Tuning a nanobody against a DUF6310 domain

The surface this nanobody covers on its target, a DUF6310 domain-containing protein from Cystobacterineae, consists of an exposed strand, the loops around it and the end of a nearby helix. All structures here are computer models, and every effect on binding is a prediction that no experiment has checked.

Target sequence: MPHAGGANAHNKCADRIKNNSFPGWDVLVNGKQFDALVLATRTLWKVKTDDFDIHSPRSQAFFAKVKLPEIRREAKLAAQCGYNFVVGVKSAAHKAALEKLDKTLTIVVMNWC

Starting nanobody: QVQLVESGGGLVQAGGSLRLSCAASGFKLDVWRMEWYRQAPGKEREGVRALLTVGHGTRYADSVKGRFTISRDNAKNTVYLQMNSLKPEDTAVYYCNVFGKTPKHILDIYWGQGTQVTVSA

The predicted pose of the binder on its target:
């Protein structure tokens, strides 16, 4: 399915989000890119398909810490526009690493990926 | 550079009228879909559904049907919400939301900052 960009596997994970209102589309909200929109719940998704688990625990912690500021900016924009915000990840280790750093984030392991 | 700006809010007595404007700048308001939303004090935005939708037929929430009317002026790059027979329960911040679709499979969504409407008893 076409998107404006991104890896094919990444786009397939996003397109398979349950109740995704616009599968096959990238979503910009006030210029900021998101990977899916569920209109029924007013939920914006950002999908992370990194192979997180191949990294050592130290590298995993560093990777999560480095990515967190952008995730927080995405969450803030979503909230300002009245949306719920979900980060989709491929593994429980990735979810745990992000939750350890910021418990306010909603993070879902994408088992369909 | 690209933005939506709502205006026209204010304080009005019950039974009165207001006209809200939603002006686009930095892009042409050639939209697939547009909606007005409201958020009442102390309530989440999800407690206020789309008041009306343009594209695929205009729909109004039951609470505003017959009282609120949407219109569009493409030459002024502006969408309007005419609100008549206002009630205290209409008190809220009103938001304009616009959806554009591109040939490149991008859903381009714009939200304004909102305009306050206060209806006194």

Numbering runs sequentially along each chain, without an antibody scheme. The binder's CDR3 loop lies along the target strand, where H105, L107 and I109 form backbone hydrogen bonds with target D26, L28 and N30. Each candidate mutates the binder and is compared with the running best, initially the starting design.

The first candidate, R49→A, changes a framework residue with no steady target contact. It is expected to help and becomes the running best. Alanine makes no lasting contact either, so the interface does not explain the gain.

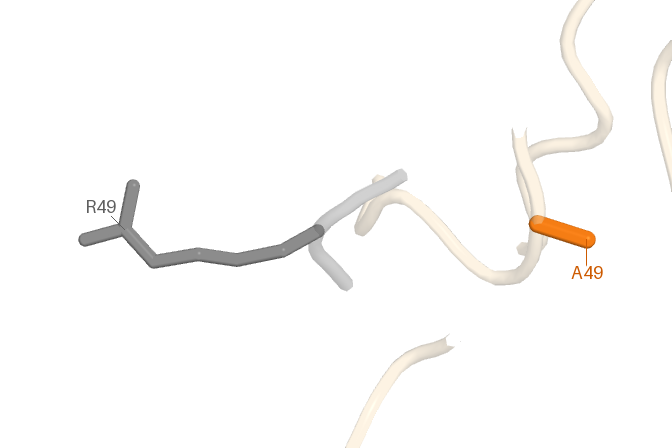
R49→A, with the old binder laid onto the new pose and no target residue close enough to draw; close-ups show old side chains in gray, new ones in orange and target residues in blue. These views use one predicted model apiece and draw its polar contacts as dashes; a bond that most other predictions lack is treated as absent in the text.

Next come I106→N, D108→Y and I109→V. I106 rests against target A4 and L28, D108 grazes L28, and I109 bonds to the strand while contacting target V29. The set is expected to hurt and is dropped. Position 106 loses A4, although Y108 now lies against L28 and V109 keeps the old contacts. Smaller side chains at 106 and 109 may cover the strand less well.

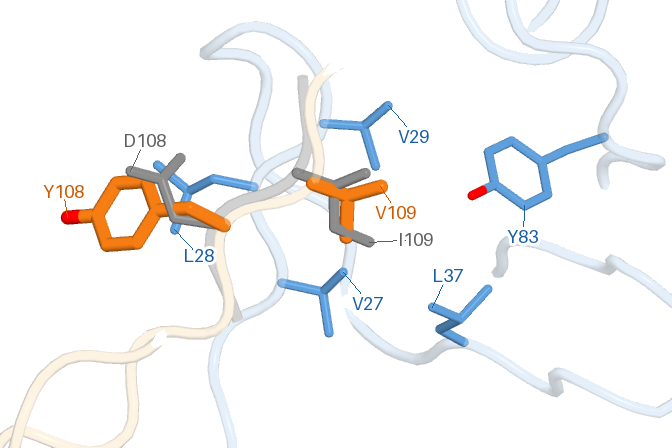
I109→V and D108→Y near target L28, V29 and L37.

V54→R alters a CDR2 residue with no steady contact, while L107→I alters one nestled against target F22 and V27. This pair is expected to help, and both are carried forward. R54 stays clear of the target, and I107 adds target W25 to its contacts, but the gain cannot be assigned to either.

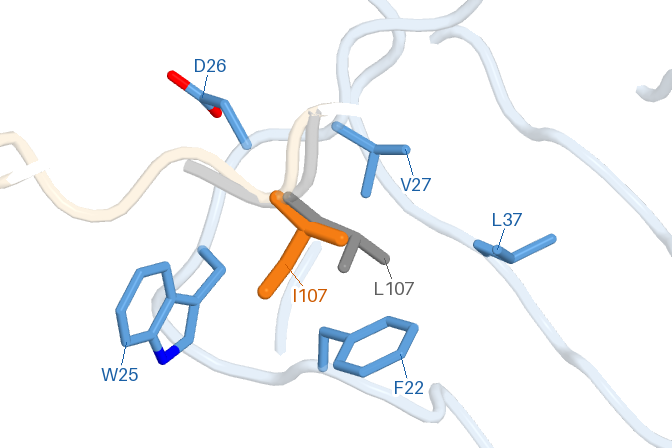
L107→I beside target F22, W25 and V27.

In the running best, F99 skims target F22 and L39, and I106 leans on target L28. Combining F99→I with I106→G is expected to hurt badly, and the candidate is discarded. No reliable pose emerges. Glycine's flexibility may loosen the stretch that pairs with the target strand.

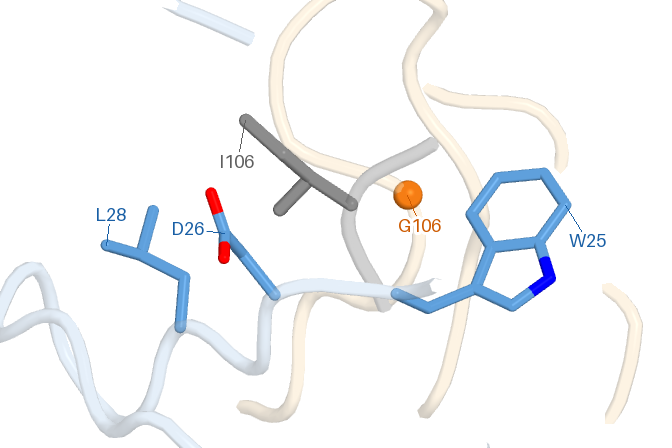
I106→G near target W25, D26 and L28.

Another candidate joins F99→D and I106→L at those positions with D108→S, where the aspartate only brushes target L28. The changes are expected to hurt and are not kept. L106 spreads across target D26, V27 and L28, and S108 remains marginal, but D99 has no steady contact. Losing the aromatic ring may outweigh the added packing.

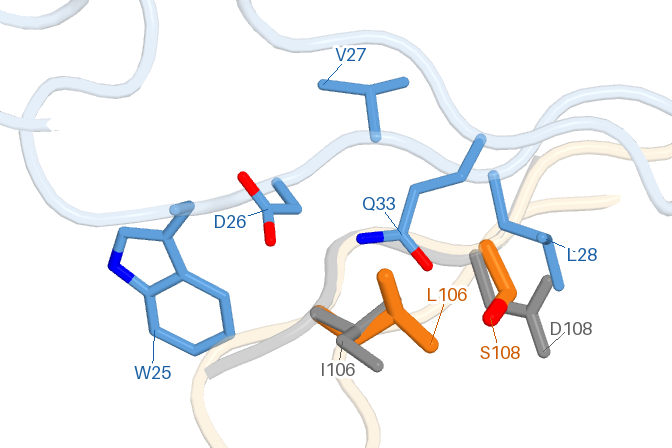
I106→L and D108→S along target D26, V27 and L28.

I106→S, I107→L and I109→E replace the isoleucines that meet target L28, the F22/W25/V27 cluster and V29, respectively. Together they are expected to hurt severely and are set aside. The model cannot place this binder with confidence. A plausible cause is the charged glutamate facing nonpolar V29, though the serine could contribute.

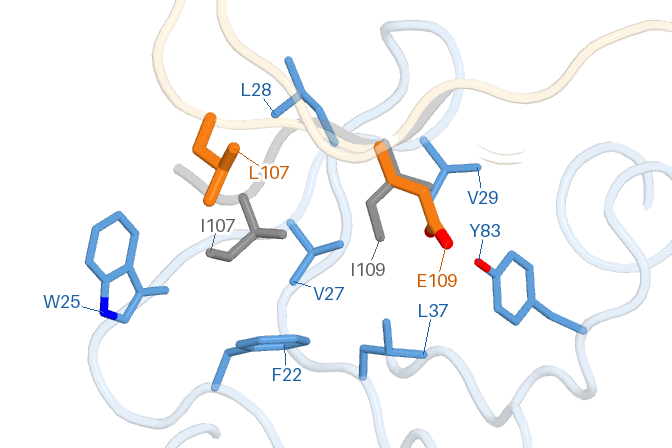
I107→L and I109→E, laid onto the earlier design's pose, near target F22, V27 and V29.

T102→Y enlarges a CDR3 residue that scarcely reaches target W25. Alone, it is expected to hurt a great deal, so threonine stays. Tyrosine touches W25 just as lightly, which leaves the loss unexplained by contacts.

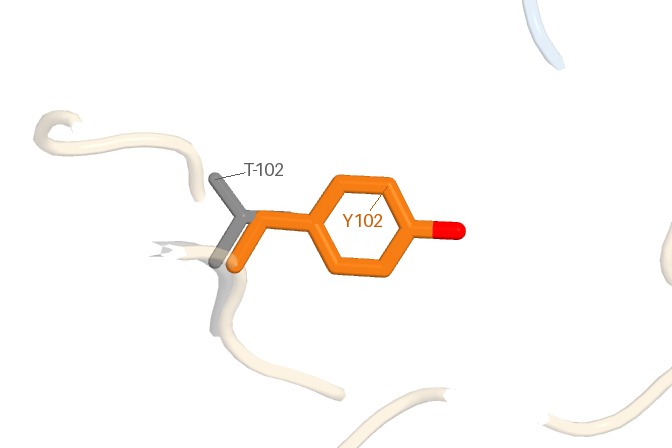
T102→Y, with no target residue close enough to draw.

The next candidate carries A50→S, H105→R and D108→L. A50 has no steady contact, H105 lies on target W25 and bonds to the D26 backbone, and D108 grazes target L28. The trio is expected to help and becomes the running best. R105 keeps the histidine's contacts and adds a hydrogen bond to the backbone of target G24. L108 settles on L28 as I106 eases off it, and S50 remains out of contact. Arginine's reach and the leucine's packing could both contribute.

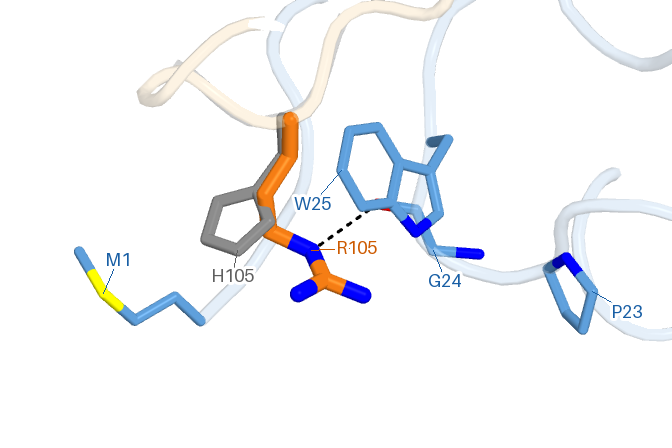
H105→R beside target P23, G24 and W25.

K101→V shortens a side chain lying across target F22 and W25, and R105→Y replaces the one bonded to target G24. The pair is expected to hurt, leaving the running best unchanged. V101 loses F22, while Y105 gains target P2 but gives up the G24 bond. Long, flexible side chains seem to suit this loop.

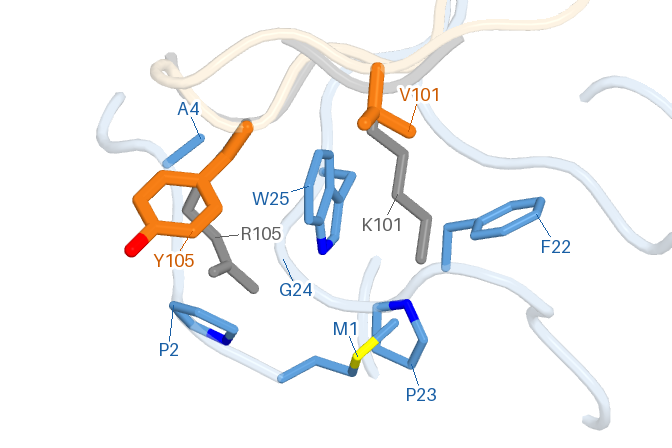
R105→Y and K101→V around target P2, F22, G24 and W25.

I106 now only skims target W25, D26 and L28, while Y110 rests on target N30. With I106→Y and Y110→R, the change is expected to hurt sharply, and neither is retained. Y106 presses against target A4, D26 and L28, and R110 still meets N30, so the contacts offer no clear explanation.

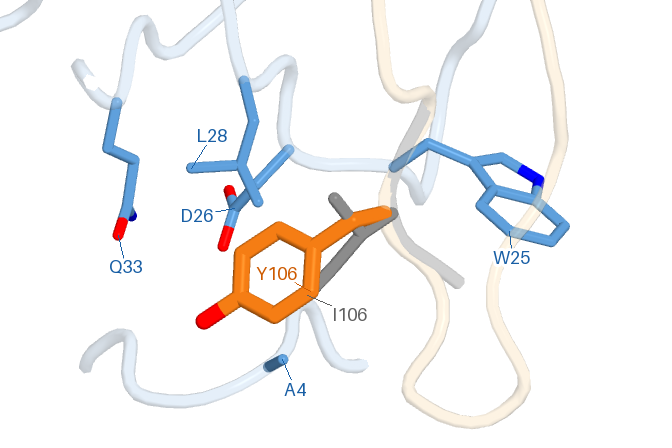
I106→Y near target A4, D26 and L28.

R105→V and I109→L alter the residues over target G24/W25 and V29. They are expected to hurt and are dropped. Backbone pairing survives and L109 still meets V29, but valine cannot form the side-chain bond to G24, a likely part of the cost.

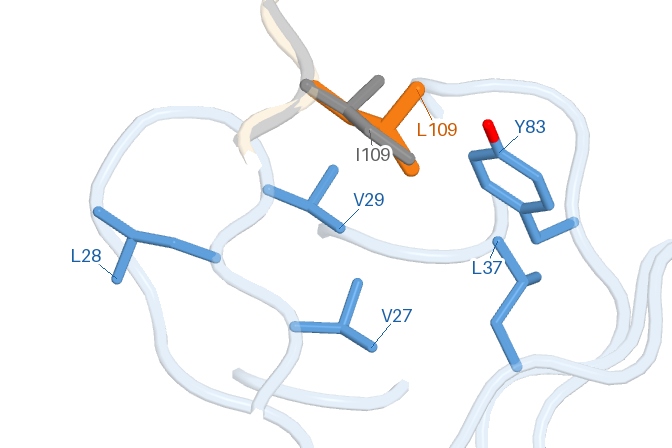
I109→L near target V27, V29 and L37.

K101→H, L108→N and Y110→F change the residues lying on target F22/W25, L28 and N30, respectively. This combination is expected to hurt, so the running best stands. N108 stays on L28, and I106 returns to it, but H101 loses F22 and F110 hardly reaches N30. Those weakened contacts may account for the result.

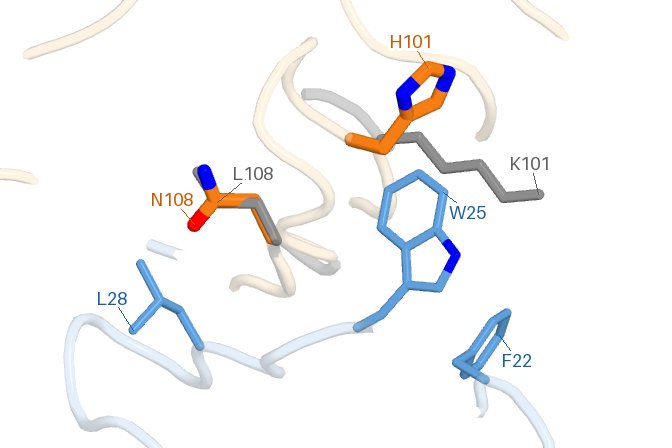
K101→H and L108→N near target F22, W25 and L28.

F99→W, I107→L and L108→E follow. F99 touches target F22, I107 sits against F22, W25 and V27, and L108 covers target L28. The set is expected to make little difference and is not adopted. W99 loses steady contact, L107 lets go of W25, and E108 still lies on L28. Unless the effects cancel, neither lost contact is essential and position 108 tolerates a charge.

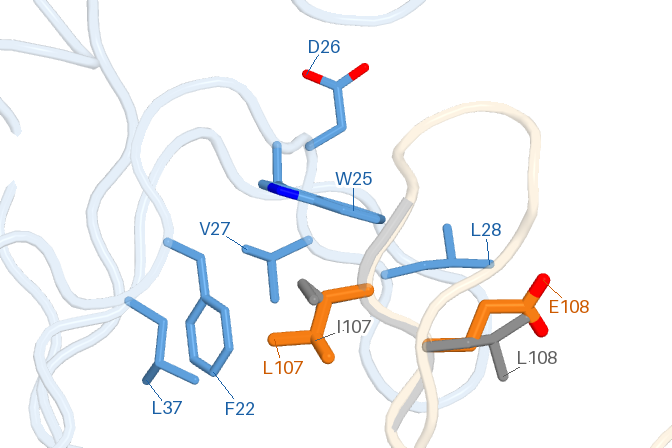
I107→L and L108→E near target F22, V27 and L28.

I106→R and I107→D put charges in place of one isoleucine that grazes the strand and another that fills the target's F22/W25/V27 cluster. They are expected to hurt greatly and are rejected. No dependable pose is found, perhaps because aspartate would shed water beside nonpolar groups with nothing to balance its charge.

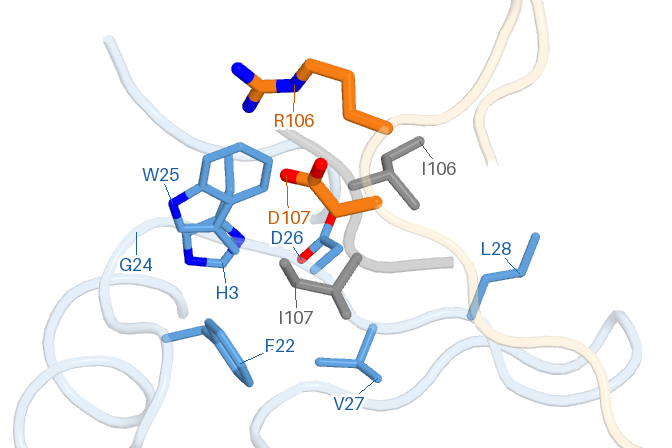
I107→D and I106→R, laid onto the earlier design's pose, near target F22, W25, V27 and L28.

I107→L by itself tests the same cluster. Predicted binding is essentially unchanged, and isoleucine stays. Leucine loses target W25 but keeps F22, V27 and the backbone bonds. Either side chain appears to serve, so the earlier gain from V54→R with L107→I may owe little to the W25 contact.

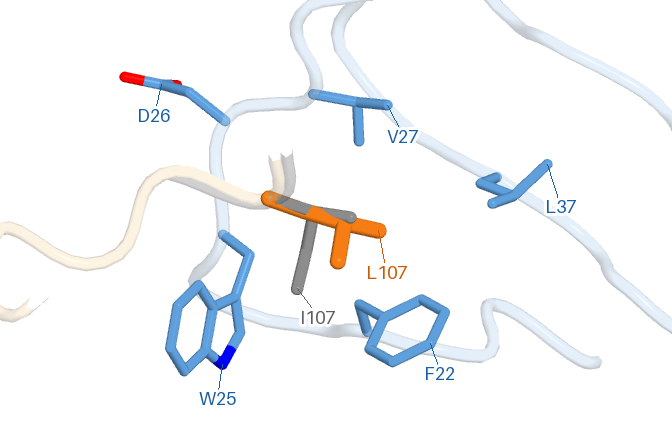
I107→L beside target F22, W25 and V27.

Y110→F removes the hydroxyl from the ring resting on target N30. It is expected to neither help nor hurt, and tyrosine is kept. Phenylalanine also lies against N30, suggesting that the hydroxyl is dispensable.

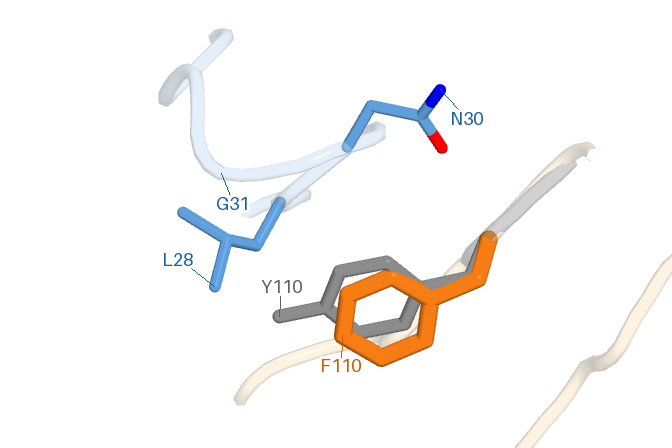
Y110→F near target L28, N30 and G31.

I107→Y and Y110→R change the residues on the target's F22/W25/V27 cluster and N30. This pair is expected to hurt heavily and is discarded. The binder shifts: Y107 leaves the cluster for target L28 and loses its D26 bond, R110 moves to target G24 and W25, and binder F99 and L108 lose their packing. Tyrosine may be too bulky here, though arginine could share the blame.

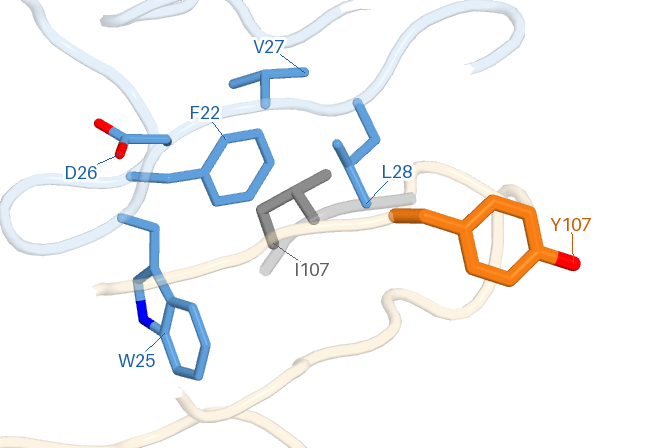
I107→Y near target F22, W25, V27 and L28.

The best design overall carries R49→A, A50→S, V54→R, H105→R, L107→I and D108→L. Its modeled interface is confident, and it is predicted to bind far better than the starting nanobody.

Final nanobody: QVQLVESGGGLVQAGGSLRLSCAASGFKLDVWRMEWYRQAPGKEREGVASLLTRGHGTRYADSVKGRFTISRDNAKNTVYLQMNSLKPEDTAVYYCNVFGKTPKRIILIYWGQGTQVTVSA

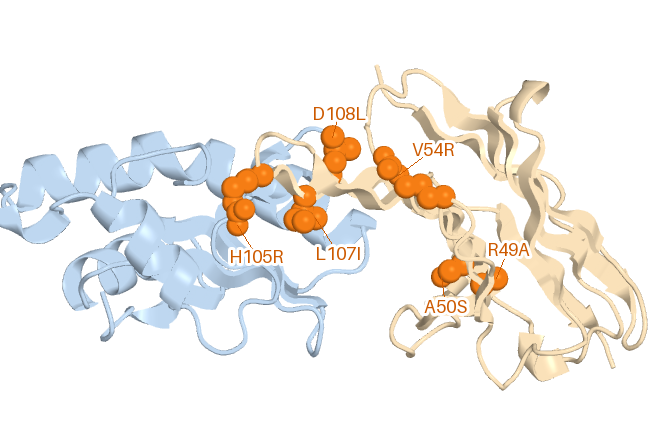
The whole final complex, with the target in pale blue, the binder in pale orange and side chains that differ from the start as orange spheres.

For this target, the predictions favor a CDR3 that pairs its backbone at 105, 107 and 109 with target D26, L28 and N30. Its preferred side chains are isoleucine or leucine at 107 against target F22 and V27, isoleucine at 109 over V29, lysine at 101 across F22 and W25, and arginine at 105 reaching G24. Either tyrosine or phenylalanine suits 110, while 108 seems more permissive. Binder R45 and W111 complete the interface around target Q80, C81 and Y83, although R45 sits near the like charge of target R42.

The predictions argue against tyrosine at 102. They also disfavor charge or a large ring at 107, charge at 109, arginine at 110 and replacing I106, but those warnings come from combined mutations and are less certain.